User: The target is a helix-turn-helix transcriptional regulator from Cyanophyceae.

Target sequence: MPMRNRINELIQTLGVSAYRFAEQTGITKNTVYLLKNNPSQFPSSEVFDRIISVYKVTPNDIVEWYPEGGDQGATDR

Starting antibody Fv: VH: QVQLVESGGGLVKPGGSLRLSCAASGFTFSSYDMSWVRQAPGKGLEWVGRIENKADGSTTDYAAPVKGRFTFSRDDSKNTLYLQMSSLKTEDTALYYCTTDSNGRDNPYVFFEYWGQGTLVTVSS VL: DIQMTQSPSSLSASVGDRVTITCRASQSISKDLNWYQQKPGKAPKFLIYAANKLAGGVPSRFRGSGSGTDFTLTISSLQPEDFATYYCQQDYRGPETFGQGTKVEIK

Backbone model:
Amino acid sequence: MPMRNRINELIQTLGVSAYRFAEQTGITKNTVYLLKNNPSQFPSSEVFDRIISVYKVTPNDIVEWYPEGGDQGATDR
Amino acid sequence: QVQLVESGGGLVKPGGSLRLSCAASGFTFSSYDMSWVRQAPGKGLEWVGRIENKADGSTTDYAAPVKGRFTFSRDDSKNTLYLQMSSLKTEDTALYYCTTDSNGRDNPYVFFEYWGQGTLVTVSS
Amino acid sequence: DIQMTQSPSSLSASVGDRVTITCRASQSISKDLNWYQQKPGKAPKFLIYAANKLAGGVPSRFRGSGSGTDFTLTISSLQPEDFATYYCQQDYRGPETFGQGTKVEIK
């Protein structure tokens, strides 16, 4: 089962542009776009730290284990 | 061939309003972030703000001097970018360019690649 | 905001000269530095991105270099069509900011 980043969803939930997200977190604009546009790309530990420090979210808001179609195991969602 | 054509500039008194348009062709408009950049007569370039592509929710960012007074919008069905200006000041006098910002998904390094010829806004009492 | 300072503000040169323009950022911007050319009465023309990558159709006499805070645009042999104002611009962090410009004039 693939792991994927949730950066695109997080940015949209926060209601900021990708540019403002980069500015507020100090993550480079290129890294933000890479993650936002490539859910299979896994964030570095520094990226986690920067996001959590600024927005007080959890690692679960940043990445997820995503069972395909919900047929691979129990999920409450 | 990529083309950006601005229109709607003119003479306006301080405190007035004006709406600029930018008609786009030759590329997939809805996939691009777009910016406005202005140039006061005889001066350098100043970024005014950005509107993100449709897939990213068309979210806007504004430079500090114009925040709260300028509003960007886009109509992807008409390939057109809009700049609504209000509470205009004499320091807003400039040639206003629309530009392609980044399309992020294909080439995140290329910024302000294509420019229109600009439309002149003169704010004078 | 990241301030971009160009040097010199203007210069005079002859056809065939080597021309060097510098751009300094107020903080490290990695290689996120672009260059534009603007002729009088015309829109800016995109020239270089990522400090050293030429835009399509830009002649090889143009060269960008640098990283961090110090960047250089070099024209190895100035041509008549190169007399223009050159701007650097950072895209490392919003708001995007431009240098004040360097005007290259005929001697």

Advisor: All structures and changes in binding described here are predictions, not measurements.

User: Numbering each chain sequentially, with H: for heavy, L: for light and no prefix for the target, the first step is H:G104->T/H:F111->Y. What happens?

Advisor: Computed binding stays about level, so neither edit is kept. In CDR-H3, the H:G104 backbone hydrogen-bonds to N37, and H:F111 rests against Y19. The variant cannot be placed reliably on the target, leaving the fate of those contacts unknown.

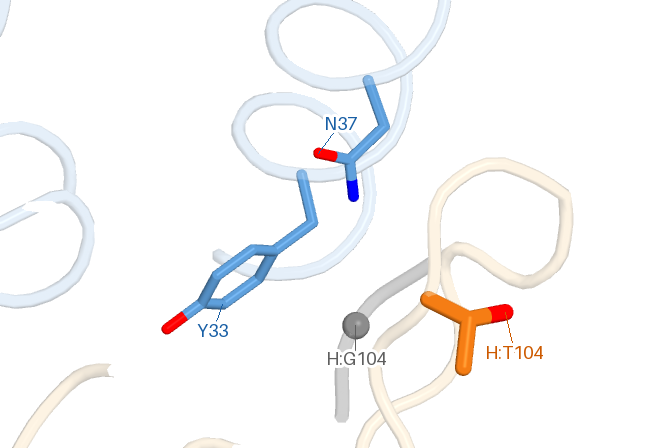
The H:G104->T site near Y33 and N37, with the old side chain gray, the new one orange and target residues blue. The close-ups each come from a single predicted structure, whose polar contacts are dashed; the text follows the consensus of the predictions, so the two can differ.

User: What does L:D91->N do in CDR-L3?

Advisor: It leaves predicted affinity essentially unchanged, and the parent sequence stands. L:D91 only grazes K29, and the asparagine's placement is uncertain. Despite the nearby lysine, the negative charge seems to contribute little.

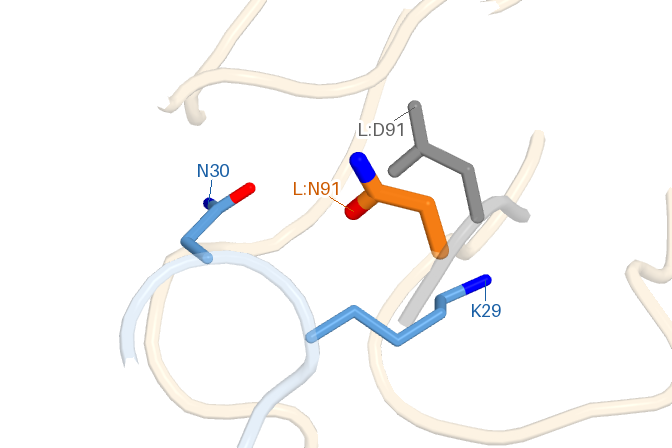
L:D91->N beside K29 and N30.

User: And next door, L:Y92->A?

Advisor: This variant is predicted to bind about as well, and is not adopted. Alanine retains the tyrosine's contact with T28 and forms a backbone-to-backbone hydrogen bond with K29. Elsewhere, H:P108 meets L34, while L:D32 and the H:V110 backbone gain contacts with N30. Either the ring matters little or these gains offset its loss.

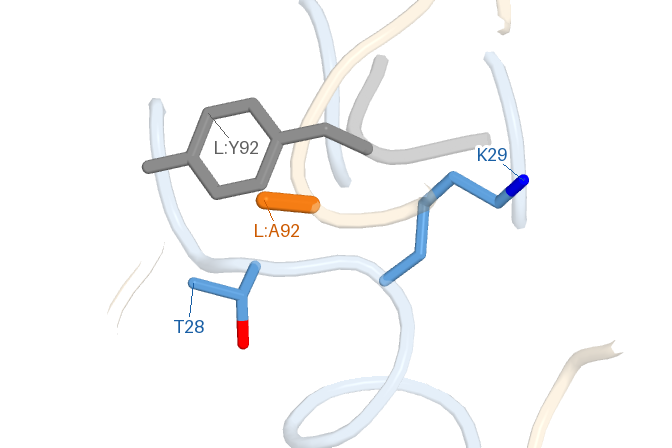
L:Y92->A with T28 and K29.

User: What about H:F111->Y by itself?

Advisor: Predicted affinity hardly moves, so phenylalanine stays. Its ring lies against Y19, whereas the tyrosine makes no consistent target contact. That suggests this particular contact with Y19 is dispensable.

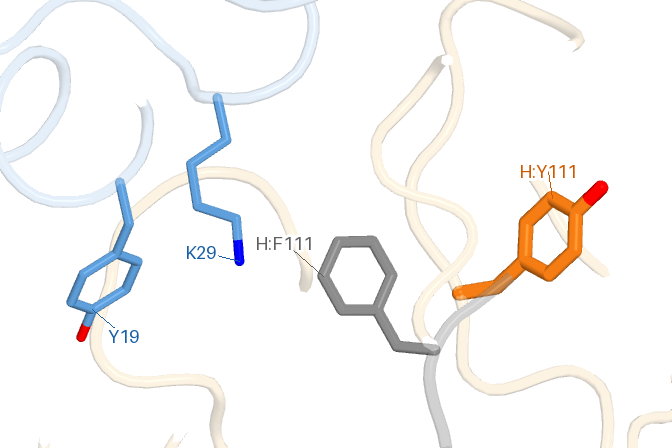
H:F111->Y shown with Y19 and K29.

User: The next step is H:R50->L, in CDR-H2. How does it fare?

Advisor: It is predicted to strengthen binding and enters the parent sequence. The arginine touches Y19 but puts its positive charge near that of K29. Leucine keeps the Y19 contact with a neutral, hydrophobic side chain, plausibly relieving the repulsion. New packing also appears between H:T59 and V16, and between framework residue H:D61 and R20.

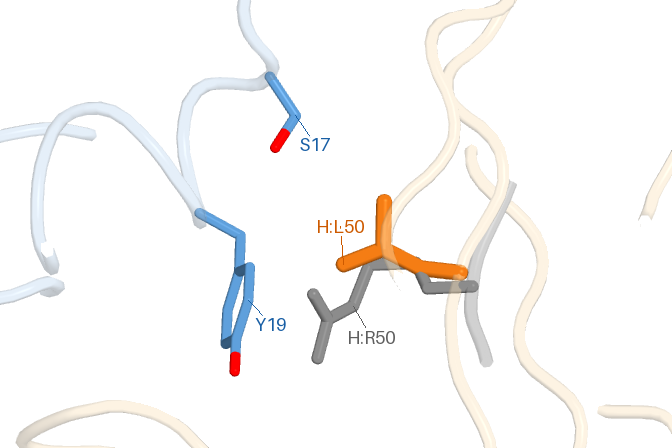
H:R50->L alongside S17 and Y19.

User: In the same loop, what comes of H:D56->N?

Advisor: Computed binding is much the same, and the edit is set aside. The aspartate's salt bridge with K36 gives way to a hydrogen bond from asparagine to Q12. One polar interaction may be compensating for the other.

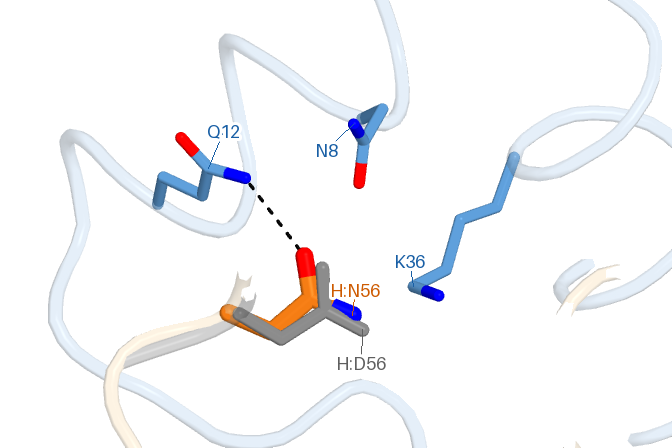
H:D56->N with N8, Q12 and K36.

User: How about L:P95->N, in CDR-L3?

Advisor: Predicted affinity falls, so proline remains. L:P95 only brushes Y19, and the variant has no dependable pose, so contacts do not explain the drop. Proline restricts the backbone and may help hold this loop in shape.

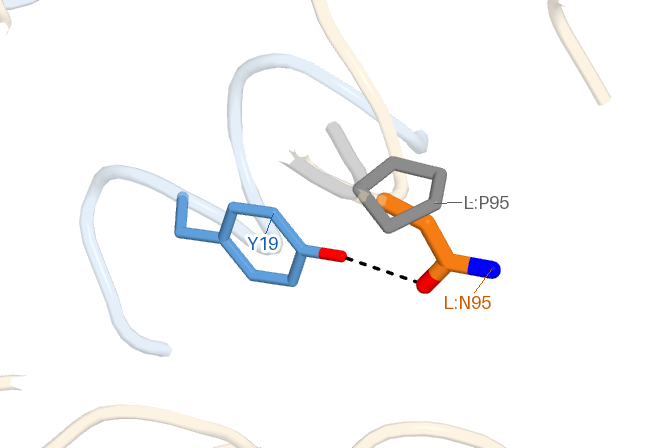
L:P95->N near Y19.

User: What happens with H:D56->E/L:D91->N?

Advisor: The pair is predicted to weaken binding and is dropped. In the parent sequence, H:D56 forms its salt bridge with K36 and L:D91 scarcely reaches K29; neither replacement can be positioned with confidence. L:D91->N was neutral earlier, which casts suspicion on the longer glutamate, but that was before H:R50->L, so the cause is not isolated.

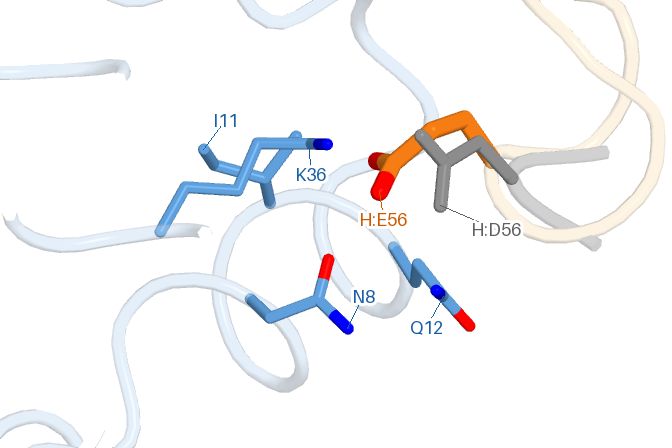
H:D56->E, with the variant overlaid on the earlier design's pose, near N8, I11, Q12 and K36.

User: And H:T59->H, in CDR-H2?

Advisor: Computed binding goes up, and this becomes the parent sequence. Threonine lies against V16 and S17; histidine keeps both and extends to G15. Its broader ring probably covers this target loop more fully. H:D61 also ends up near the similarly negative E23, evidently without cancelling the gain.

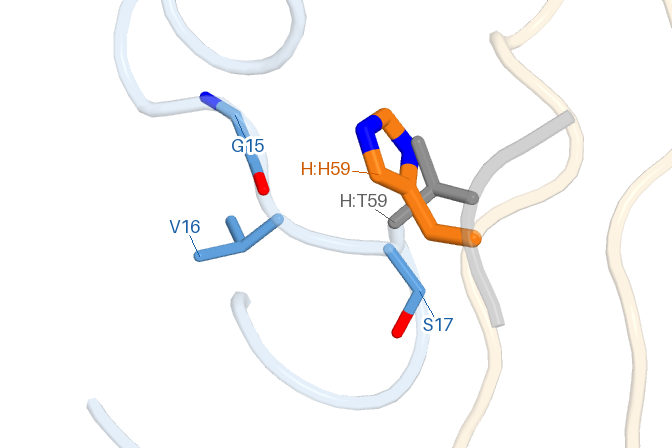
H:T59->H beside G15, V16 and S17.

User: Back in CDR-L3, what does L:D91->L/L:Y92->F give?

Advisor: There is no appreciable change in predicted binding, and neither edit carries forward. Leucine, like aspartate, only skims K29 and N30. Phenylalanine still sits against T28, but the backbone hydrogen bond that L:Y92 now makes with K29 is lost, as is the packing of H:P108 against L34. Added hydrophobicity brings no closer fit here.

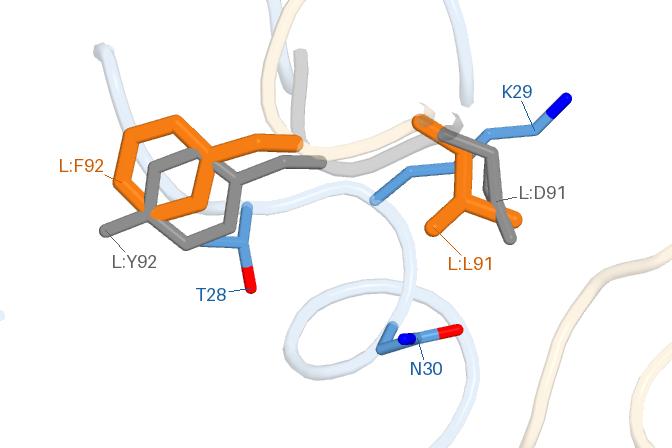
L:D91->L/L:Y92->F with T28, K29 and N30.

User: The next step is H:S102->E/H:P108->G, both in CDR-H3. What is the result?

Advisor: Predicted affinity rises, and both edits join the parent sequence. Neither serine nor glutamate at H:102 has a lasting target contact. H:P108 leans on N30 and L34, whereas glycine hydrogen-bonds to N30 through its backbone, and H:N103 gains packing against Y33. Glycine's flexibility may let the loop settle along this target helix, although an indirect contribution from the glutamate cannot be excluded.

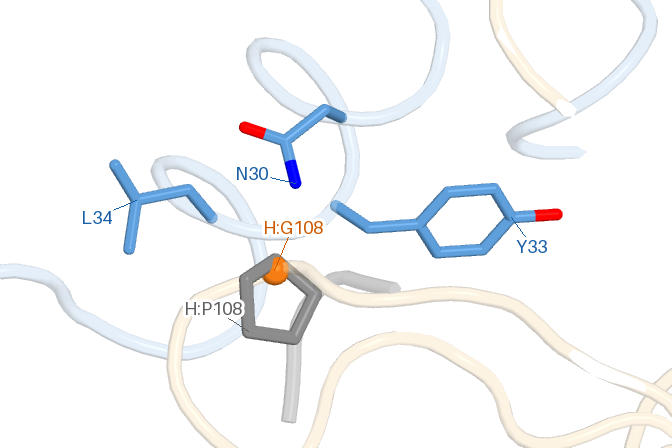
H:P108->G with N30, Y33 and L34.

User: What about the neighbouring H:N107->S?

Advisor: Computed binding holds steady, so asparagine is retained. It makes only glancing contact with N30 and L34, and serine just grazes L34. Neither side chain appears to carry much of the interface.

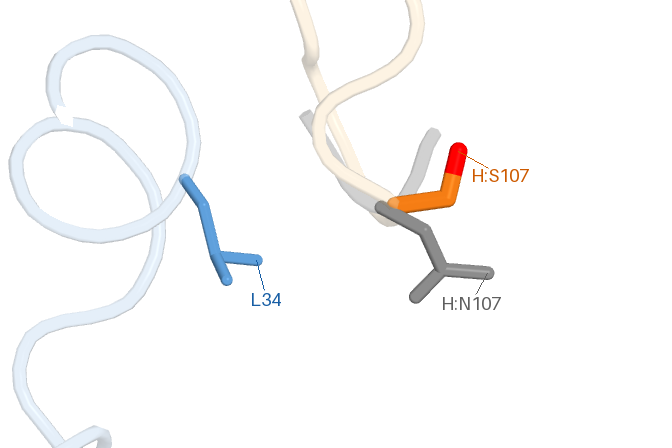
H:N107->S near L34.

User: How does H:G108->A/L:G94->D turn out?

Advisor: It is predicted to bind far worse and is discarded. Beforehand, the H:G108 backbone bonds to N30, and L:G94 in CDR-L3 lightly touches Y19 and K29. No trustworthy pose emerges for the variant. Adding a side chain at either glycine could crowd the interface or strain a loop, but the two effects cannot be separated.

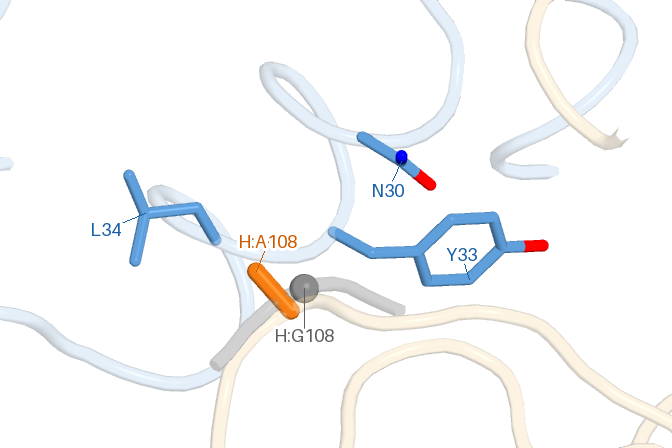
H:G108->A shown with N30, Y33 and L34.

User: And H:H59->T/H:G108->P, which restores two starting residues?

Advisor: Computed binding goes down, so the parent sequence is unchanged. Threonine holds V16 and S17 but loses G15, while proline trades the N30 hydrogen bond for packing against L34. L:R93 gains a contact with G26. Since H:E102 is still present, the result supports the histidine and glycine as a pair, without dividing the credit.

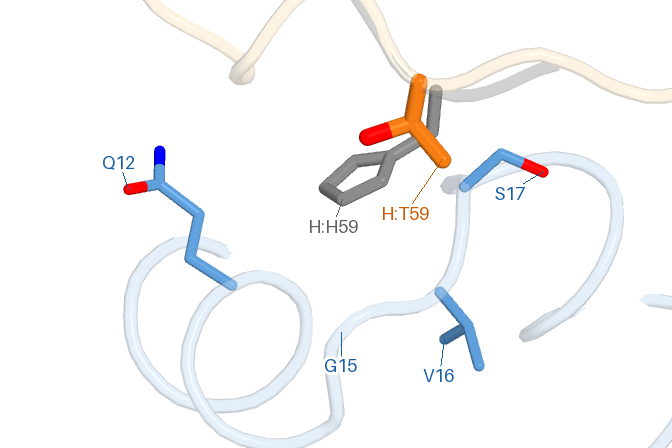
H:H59->T with Q12, G15, V16 and S17.

User: What follows from H:D56->S/H:G108->F?

Advisor: Predicted affinity falls sharply, and neither edit is kept. Serine replaces the K36 salt bridge with a hydrogen bond, and phenylalanine loses the backbone bond to N30, which it hardly touches. Either could be costly. Every variant replacing H:G108 has fared worse, suggesting that glycine suits this spot, though each also carries a second edit.

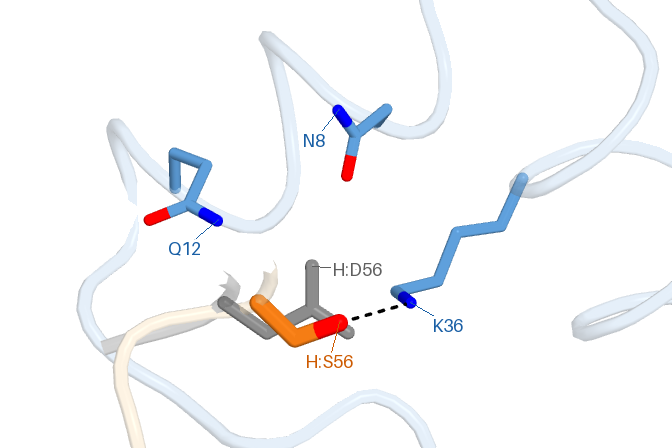
H:D56->S beside N8, Q12 and K36.

User: What does H:N103->S/L:D32->M do?

Advisor: The variant is predicted to bind about equally well, so the parent sequence stays. Serine preserves both the Y33 packing and the backbone hydrogen bond to N37, so these do not seem to need asparagine. In CDR-L1, methionine rests against N30, which the aspartate now only brushes, and the H:N107 backbone gains a bond to N30. These additions bring no evident net benefit.

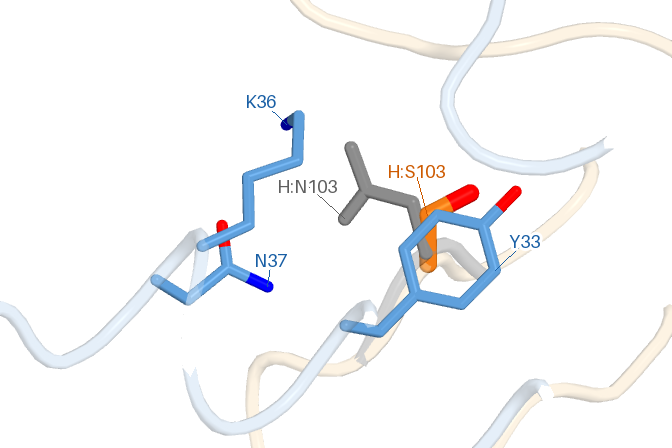
H:N103->S with Y33, K36 and N37.

User: How about L:D91->W?

Advisor: This edit is predicted to strengthen binding and is carried forward. Where aspartate scarcely reaches K29 and N30, tryptophan packs against both. Its large ring probably fills space that smaller residues leave open, consistent with the lack of gain from asparagine or from the leucine-containing pair. The H:N107 backbone also bonds to N30, though that bond appeared in the previous step without an overall improvement.

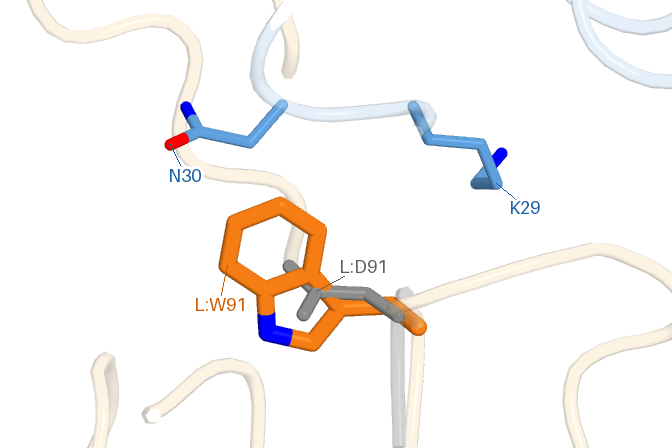
L:D91->W next to K29 and N30.

User: Which design is best overall?

Advisor: The one carrying H:R50->L/H:T59->H/H:S102->E/H:P108->G/L:D91->W. It is predicted to bind far better than the starting antibody, and its interface is modelled with confidence.

Final sequence: VH: QVQLVESGGGLVKPGGSLRLSCAASGFTFSSYDMSWVRQAPGKGLEWVGLIENKADGSHTDYAAPVKGRFTFSRDDSKNTLYLQMSSLKTEDTALYYCTTDENGRDNGYVFFEYWGQGTLVTVSS VL: DIQMTQSPSSLSASVGDRVTITCRASQSISKDLNWYQQKPGKAPKFLIYAANKLAGGVPSRFRGSGSGTDFTLTISSLQPEDFATYYCQQWYRGPETFGQGTKVEIK

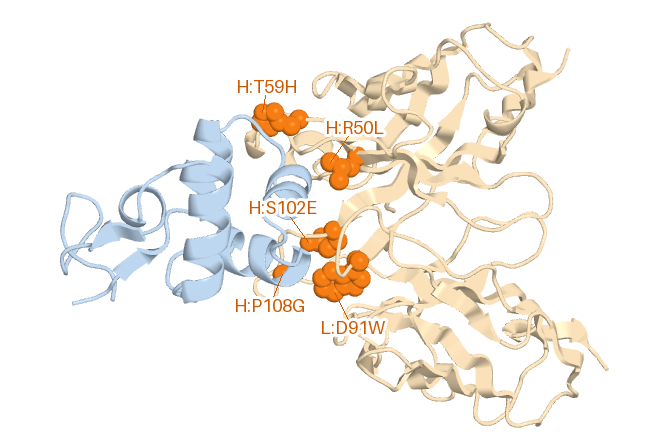
The whole final complex, with the target pale blue, the binder pale orange and side chains that differ from the start as orange spheres.

User: What does this target want from a binder?

Advisor: Around G15 to R20, the predictions favor close packing edged with polar contacts. A neutral, hydrophobic H:L50 joins H:W47 against Y19, and the H:H59 ring covers G15 to S17 while hydrogen-bonding to the G15 backbone. H:E52 bonds to the A18 backbone. Acidic residues meet the target's positive charges: H:D61 with R20, L:E96 with K29 and H:D56 with K36. Of these acids only H:D56 was varied, and it tolerates asparagine.

Along T28 to N38, they favor a large aromatic at L:91, against K29 and N30, and a CDR-H3 that hydrogen-bonds through its backbone to N30, N37 and N38, probably helped by glycine at H:108. H:N103 and H:V110 cover Y33. Side-chain identity appears less critical at H:103, H:107, H:111 and L:92.

The predictions argue against arginine at H:50, close to K29, and against exchanging L:P95 for asparagine. Less certainly, because the evidence comes from paired edits, they also disfavor replacing H:G108, putting aspartate at L:94, or using glutamate or serine at H:56.